Side-chain preferences of a minibinder against a Nostocales response regulatory domain

A leucine on the face of a helix, with acidic residues on either side, marks the centre of this binding site. The target is a response regulatory domain-containing protein from Nostocales, possibly a single domain of it, and the binder is a helical miniprotein of 92 residues. All structures and effects described here are computed, and none is measured in the lab.

Target sequence: MTKQVNAQHTHSSFLPDISSRRILLVEDEPDITELLILLLEAEGAEVITFHDAETALAQIESLSPDILLCNVKLPHHDGHWLVKQLRLHSCSFLQHLPAIAITSYTRDFPMSLALNAGFDRCLSKIENLDELVSEIFELLADAP

Starting binder sequence: SAEELIRRLEELIREGRANPGMSAEEFSRRAEEIASPENVRPYSEAVGLDFAAVVRNQIERRAEAAENLPDREAVEELIETLRRVLRIIRAF

In silico complex, binder last:
């Protein structure tokens, strides 16, 4: 039969692959945490979660994640504080850890504020969540 | 619309537990049919994701992780995956 259908119908030439990557997720809303875990695990990633910045900071070196996904608004210390602590960390890999800020509301938190704190990207949970996997892939593809 | 999806997934879970002869392949096929793009479209629109793809990828990866298990154990792994899907559906 004609192989034209298979040859003409190619997938998008890019299939993001974050399988086997270790993602550290800091998010305080349980339902959003579960949705993000389901989404990221569906792409093959291992997800380790914390609900506050202080607990995440205390354990992040031993966990050695490939990337941080961090909600900006968190109880006590926010995500800007967390990423600043990482960029000041004595461990070189933590100083350069890829980090994405995730936020529910961006009007009061412009992207420049997150970037100045040390995040590499800032995504809206309302507008950009469908881009999360591709953004993770792009950051990890550029990492040493 | 979410209520109908929930009922269908719960029914599949009950059938998978009650029917020891159901293979993991049959369970997976039925789960993907229930969570097909057309059946989940209203929910996918509400959460802003291609939810059928998320569920399908979860099922396929879990089935691959369980490929060396007997079907009964593999079906239990897939049931747990669907329970996680149900929790999310109920939350949103």
């Amino acid at each position: 039969m004609t192989k034209q259908v298979n040859a003409q119908h190619t997938h998008s030439s890019f299939l993001p692959d974050i399988s086997s990557r270790r993602i550290l997720l800091v998010e305080d809303e349980p339902d959003i945490t579960e949705l993000l875990i389901l989404l990221l695990e569906a792409e093959g990633a291992e997800v380790i979660t914390f609900h506050d910045a202080e607990t995440a900071l205390a354990q992040i070196e031993s966990l050695s994640p490939d990337i941080l996904l961090c909600n900006v608004k968190l109880p006590h210390h926010d995500g800007h504080w967390l990423v600043k602590q990482l960029r000041l960390h004595s461990c070189s890999f933590l100083q350069h850890l890829p980090a994405i800020a995730i936020t529910s509301y961006t009007r009061d938190f412009p992207m420049s504020l997150a970037l100045n704190a040390g995040f590499d990207r800032c995504l809206s949970k309302i507008e950009n969540l469908d881009e999360l996997v591709s953004e993770i892939f792009e950051l990890l593809a550029d990492a040493p | 619309s979410a209520e109908e999806l929930i009922r269908r997934l719960e029914e599949l879970i009950r059938e998978g537990r009650a029917n020891p002869g159901m293979s993991a392949e049959e369970f997976s096929r039925r789960a993907e049919e229930i969570a097909s793009p057309e059946n989940v479209r209203p929910y996918s629109e509400a959460v802003g994701l291609d939810f059928a793809a998320v569920v399908r990828n979860q099922i396929e990866r879990r089935a691959e992780a369980a490929e060396n298990l007997p079907d009964r154990e593999a079906v239990e792994e897939l049931i747990e995956t669907l329970r996680r899907v149900l929790r999310i559906i109920r939350a949103f």

That leucine is target Leu38. In the starting design it is covered by Phe51, Val54 and Gln58 from the binder's fourth helix and Ile88 from the fifth. Target Leu35, Leu39 and Leu129 extend the hydrophobic patch, while Asp31, Glu34 and Glu41 give it an acidic border. The target helix runs out through Ala42 and Glu43 into a loop at Gly44. Each design below makes one edit to the best design so far and is compared with it.

Val47Leu, in the binder's third helix, is predicted to stabilize the complex greatly. The valine has no lasting contact with the target, whereas leucine, one carbon longer, reaches target Leu35, probably covering more of the hydrophobic patch. Binder Gln58 also moves its backbone hydrogen bond from target Leu38 to Ala42, and binder Arg84 trades its salt bridge to target Glu41 for packing against Glu34 and Ile37. The edit is carried forward.

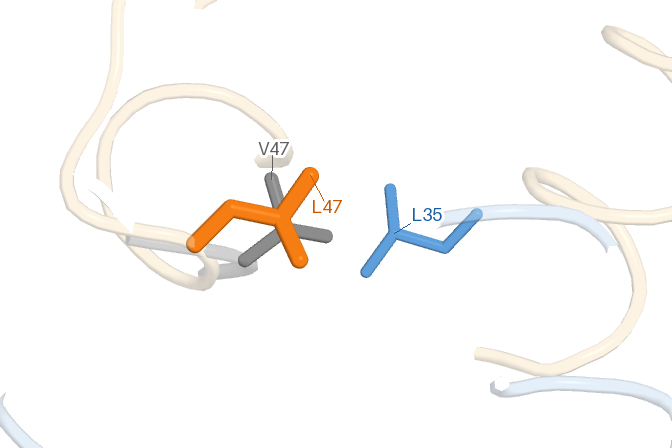
Val47Leu beside target Leu35, with the old side chain in gray, the new one in orange and the target in blue. Throughout, dashed lines are the polar contacts of just the one model drawn; the discussion ignores those that don't recur across predictions.

Leu49Ile, in the loop before the binder's fourth helix, gives a predicted gain. The leucine only grazes target Leu39 and Leu129, while isoleucine settles against Leu129 and Asp130. The salt bridge from binder Arg84 to target Glu41 also returns. Since the two side chains are the same size, the benefit likely comes from shape, with isoleucine branching nearer the backbone. This edit is kept too.

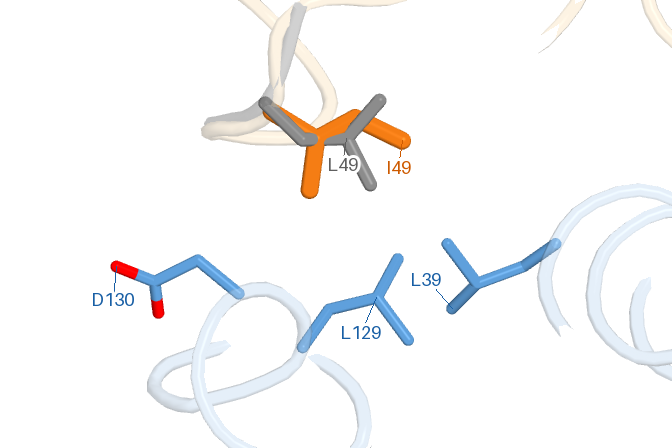
Leu49Ile with target Leu39, Leu129 and Asp130.

Arg87Val, in the fifth helix, is expected to help. It gives up a salt bridge to target Glu34, and the valine lies against Asp31 and Glu34 instead. Binder Leu47 gains contact with target Leu129, although binder Gln58 loses its bond to the Ala42 backbone, binder Val85 leaves target Leu38, and binder Glu80 comes near the like charge of Glu34. The arginine may be dispensable because binder Arg83 and Arg84 both pair with that glutamate. Val87 joins Leu47 and Ile49 in the best design so far.

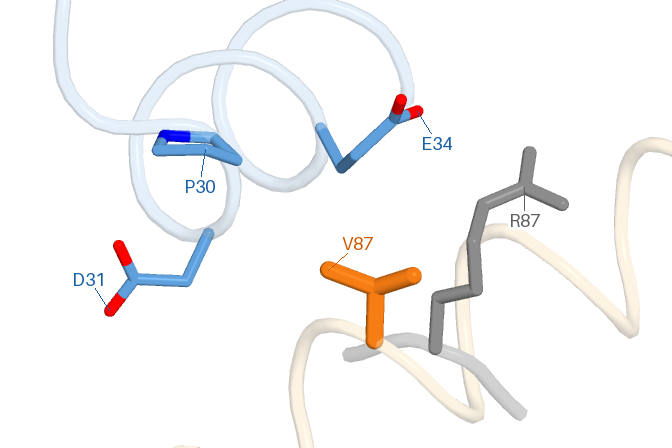
Arg87Val with target Pro30, Asp31 and Glu34.

Arg83Met, a turn earlier on the same helix, brings a predicted loss. The arginine forms a salt bridge with target Glu34, and the neutral methionine finds no steady partner. Binder Gln58 and Val85 recover their earlier contacts and binder Glu80 is no longer close to Glu34, but these changes apparently do not repay the missing charge pair. Arg83 stays.

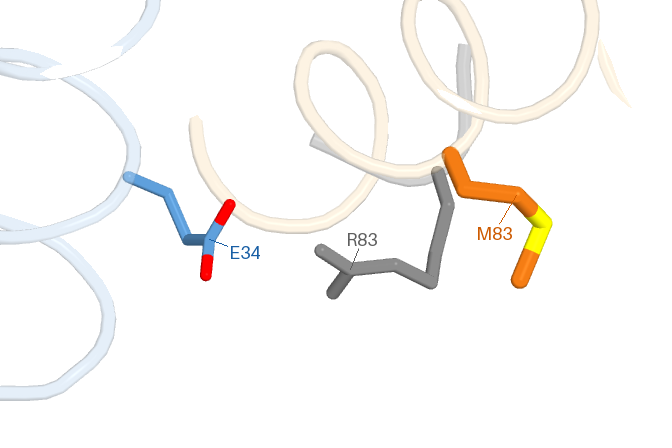
Arg83Met with target Glu34.

For Asn57Tyr, in the fourth helix, the predicted effect is strongly negative. Asparagine rests against target Ala42, near the end of the target helix. With tyrosine the binder cannot be placed reliably, so there are no new contacts to interpret. The ring may be too bulky for this spot, and the edit is dropped.

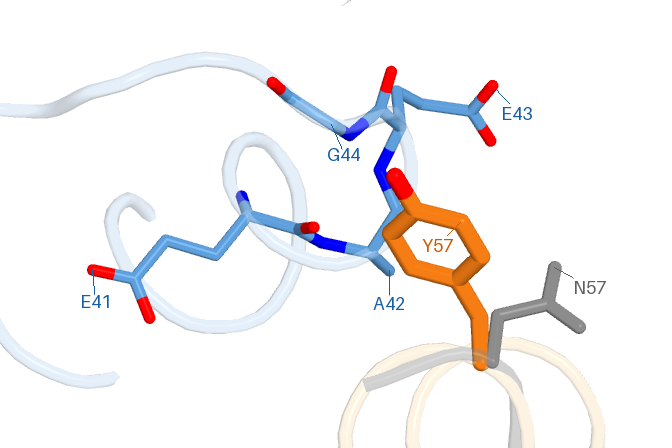
Asn57Tyr laid onto the earlier design's pose, with target Glu41, Ala42, Glu43 and Gly44.

Ile49Trp is predicted to destabilize the complex severely. Tryptophan still touches target Asp130 from the binder loop and reaches Leu35, but it gives up Leu129, as does binder Leu47. The broad indole seems to fit Leu129 less well than a compact branched side chain, so Ile49 is retained.

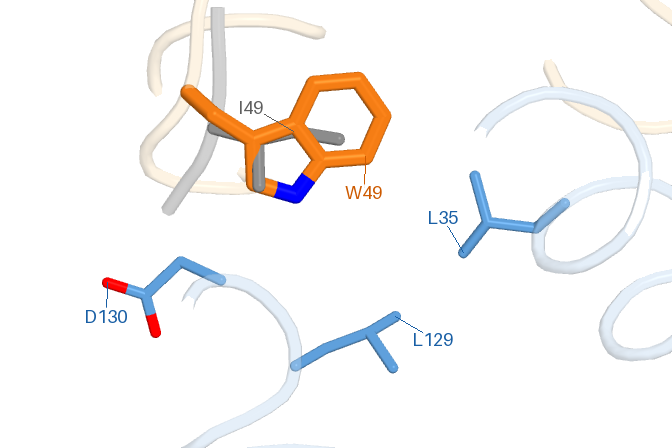
Ile49Trp with target Leu35, Leu129 and Asp130.

Arg61Tyr, in the fourth helix, gives a large predicted loss and is set aside. Arginine lies across target Ala42, Glu43 and Gly44 and hydrogen bonds to the Ala42 backbone. The C-terminal end of a helix exposes carbonyl oxygens, which generally suit a positively charged donor. Tyrosine shifts to target Glu41, Gly44 and Ala45 and bonds to the Ala45 backbone, apparently a poor substitute. Binder Leu47 also loses target Leu129, and binder Arg84 loses its salt bridge to Glu41.

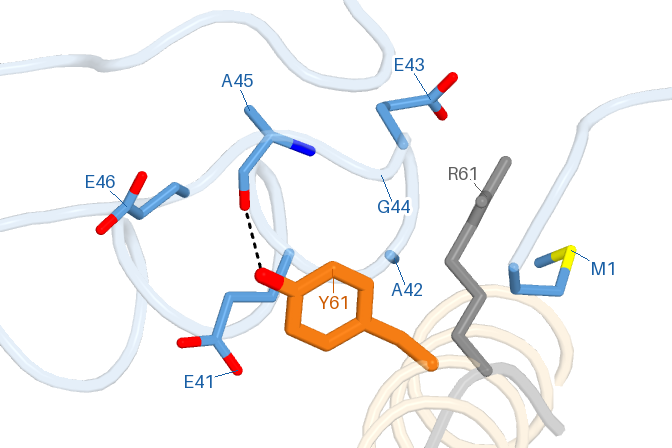
Arg61Tyr with the target stretch from Glu41 to Glu46.

Gln58Leu, also in the fourth helix, is expected to hurt. Glutamine sits against target Leu38 and Ala42 and hydrogen bonds to Glu41. Leucine touches the same residues but cannot make that bond. Binder Arg61 gains a bond to the target Glu43 backbone, yet binder Phe51 and Val54 both come away from Leu38, which suggests that a hydrophobic side chain here disturbs the neighbouring packing. Gln58 stays.

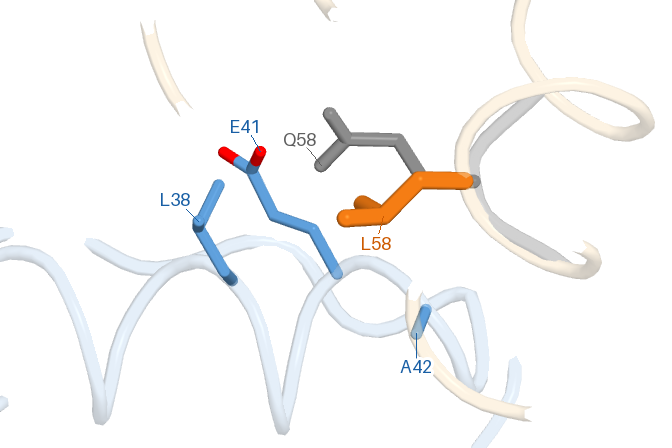
Gln58Leu with target Leu38, Glu41 and Ala42, the old binder laid onto the new pose.

Asn57Trp carries a large predicted loss and is not kept. Despite its size, tryptophan only brushes target Ala42, where asparagine makes a proper contact, and binder Leu47 loses target Leu129. Together with the tyrosine result, this suggests that position 57 accommodates aromatic rings poorly.

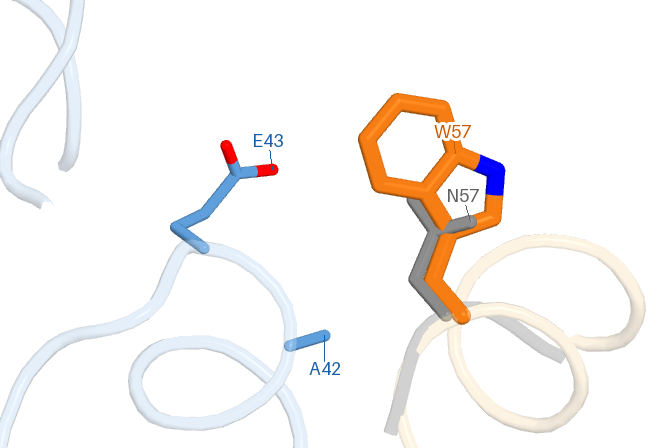
Asn57Trp with target Ala42 and Glu43.

Asn57Gln is predicted to leave stability about unchanged. Glutamine meets target Ala42 just as asparagine does, and no other contact shifts. A slightly longer amide therefore seems acceptable where a ring is not. With no advantage to the edit, the best design so far keeps Asn57.

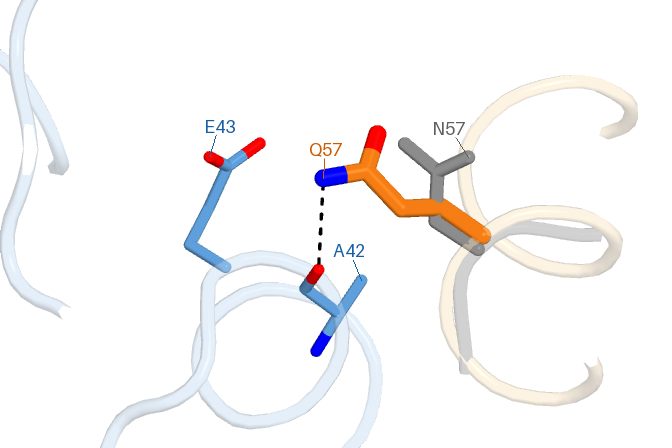
Asn57Gln with target Ala42 and Glu43.

Arg84Ala, in the fifth helix, is predicted to destabilize the complex greatly. The arginine stretches along target Glu34, Ile37 and Leu38 and forms salt bridges with Glu34 and Glu41. Alanine has neither the reach nor the charge for this, which plausibly explains the loss, although the variant has no dependable modelled arrangement to inspect. The edit is dropped.

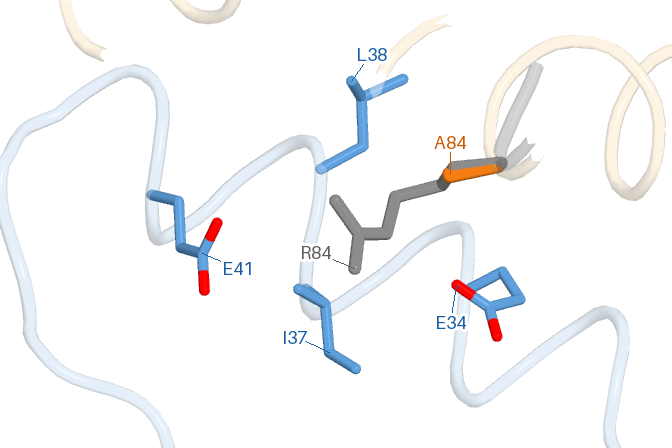
Arg84Ala laid onto the earlier design's pose, with target Glu34, Ile37, Leu38 and Glu41.

With Arg61Phe, the predicted effect is strongly negative. The ring touches target Glu41 and Gly44, leaves Ala42 and Glu43, and has no donor for the backbone hydrogen bond. As with tyrosine, binder Arg84 loses its salt bridge to target Glu41, so a ring beside that glutamate may interfere with the pairing. Arg61 stays.

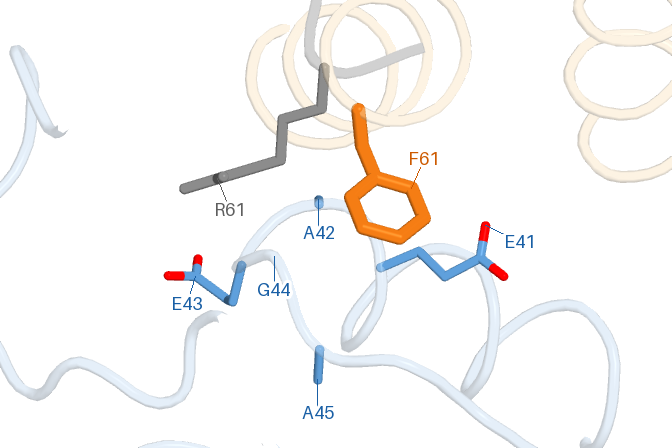
Arg61Phe with the target stretch from Glu41 to Ala45.

Arg61Gln gives a predicted loss, though a smaller one than either ring. Glutamine keeps contact with target Ala42 and Gly44 but loses Glu43 and the bond to the Ala42 backbone. A flexible polar side chain seems to do part of arginine's job while lacking its length and charge. The edit is not carried forward.

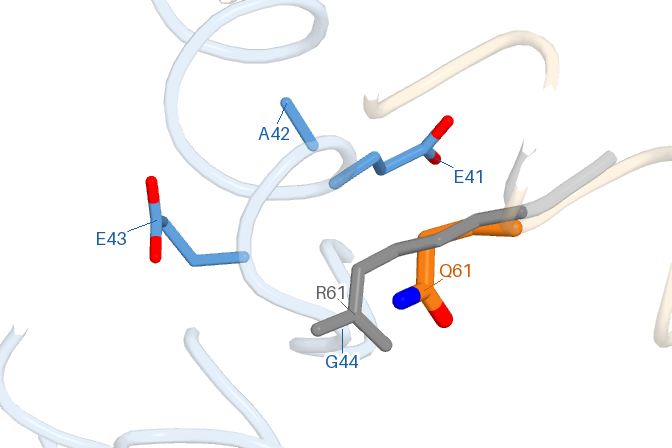
Arg61Gln with target Glu41, Ala42, Glu43 and Gly44.

Arg84Asn is expected to hurt badly and is discarded. The binder's placement becomes uncertain, so asparagine's contacts cannot be read. It is short and neutral, and presumably cannot span target Glu34 and Glu41 as arginine does. Polarity alone appears insufficient here.

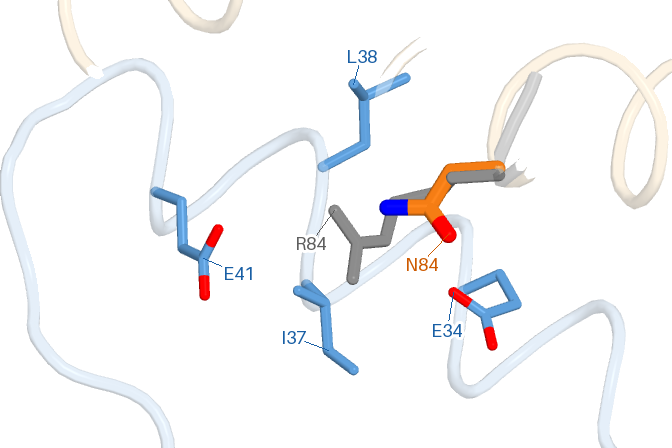
Arg84Asn laid onto the earlier design's pose, with target Glu34, Ile37, Leu38 and Glu41.

Arg61Leu is predicted to destabilize the complex sharply. Leucine holds on to target Ala42 alone, without the hydrogen bond, and binder Leu47 slips off target Leu129. It fares worse than the similarly sized glutamine, which suggests that the end of the target helix prefers a polar partner. Arg61 is retained.

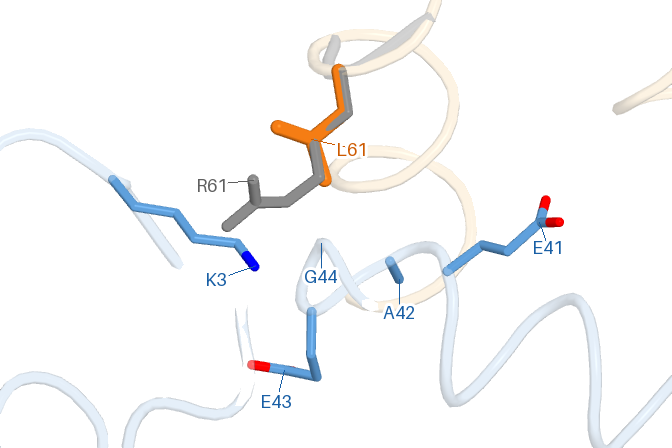
Arg61Leu with target Lys3 and Glu41 to Gly44, the old binder laid onto the new pose.

Arg84Met results in a large predicted loss and is not kept. Methionine could in principle mimic the way arginine's long stem lies on target Ile37 and Leu38, but no trustworthy binding geometry emerges. Since small, polar and long hydrophobic replacements all fare poorly, the positive charge between target Glu34 and Glu41 is probably what they lack.

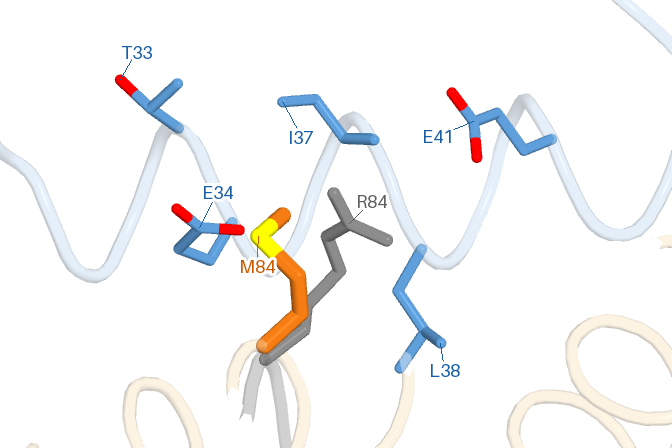
Arg84Met laid onto the earlier design's pose, with target Thr33, Glu34, Ile37, Leu38 and Glu41.

For Gln58Asp, the predicted effect is about neutral. Aspartate preserves the packing against target Leu38 and Ala42 but replaces the hydrogen bond to Glu41 with a nearby like charge. Binder Arg61 also loses its bond to the Ala42 backbone, and binder Arg84 its packing on target Glu34. The contacts do not explain why this costs so little. The best design so far keeps Gln58.

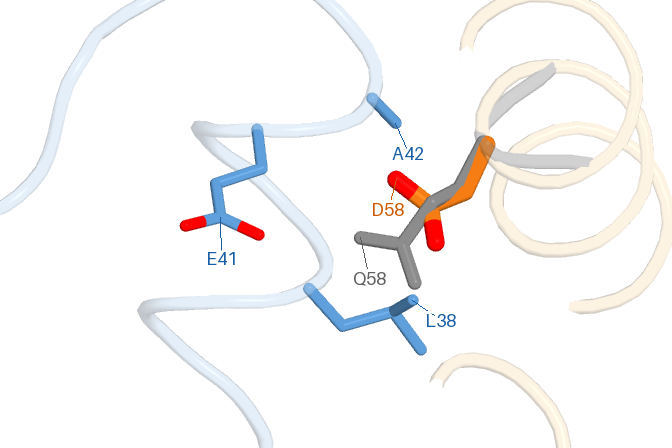
Gln58Asp with target Leu38, Glu41 and Ala42, the old binder laid onto the new pose.

Gln58Ile is expected to hurt greatly and is dropped. Isoleucine cannot reproduce glutamine's hydrogen bond to target Glu41, and the modelled complex is too uncertain to show what it does instead. That bond alone is unlikely to be the reason, since aspartate does without it. More plausibly the position prefers a polar side chain, and isoleucine's branching next to the helical backbone adds a cost beyond that of leucine.

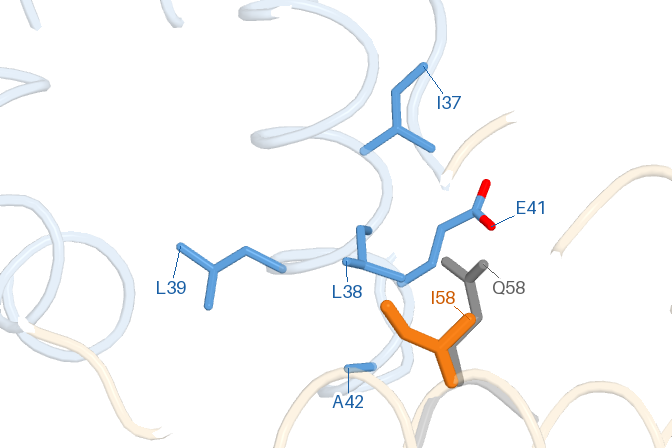
Gln58Ile laid onto the earlier design's pose, with target Ile37, Leu38, Leu39, Glu41 and Ala42.

The best design overall combines Val47Leu, Leu49Ile and Arg87Val. It shows a large predicted gain over the start, and its interface is modelled with confidence.

Final binder sequence: SAEELIRRLEELIREGRANPGMSAEEFSRRAEEIASPENVRPYSEALGIDFAAVVRNQIERRAEAAENLPDREAVEELIETLRRVLVIIRAF

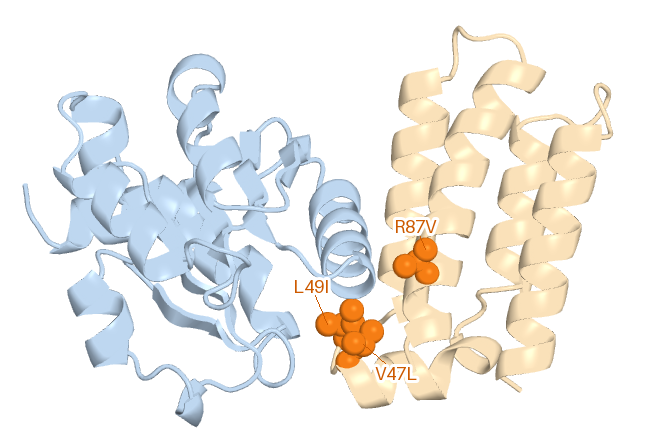
The whole final complex, with the target in pale blue, the binder in pale orange and the side chains that differ from the start as orange spheres.

Against this target, the predictions favor a binder that covers the leucine patch with closely fitting hydrophobic side chains. Binder Phe51, Val54 and Ile88 surround target Leu38, though no edit tests them. Leucine at binder position 47 and isoleucine at 49 extend that cover across target Leu35 and Leu129, and at 87 a compact valine against target Asp31 and Glu34 is preferred to arginine.

Around the patch, the predictions favor arginine at binder position 84 to bridge target Glu34 and Glu41, at 83 to pair with Glu34, and at 61 to meet the backbone at the end of the target helix. Binder positions 57 and 58 suit modest polar side chains, with asparagine or glutamine at 57 and glutamine or aspartate at 58. The choices to avoid, as predicted, are tryptophan at 49, aromatic rings at 57, branched hydrophobic residues at 58, and neutral replacements for the arginines at 61, 83 and 84.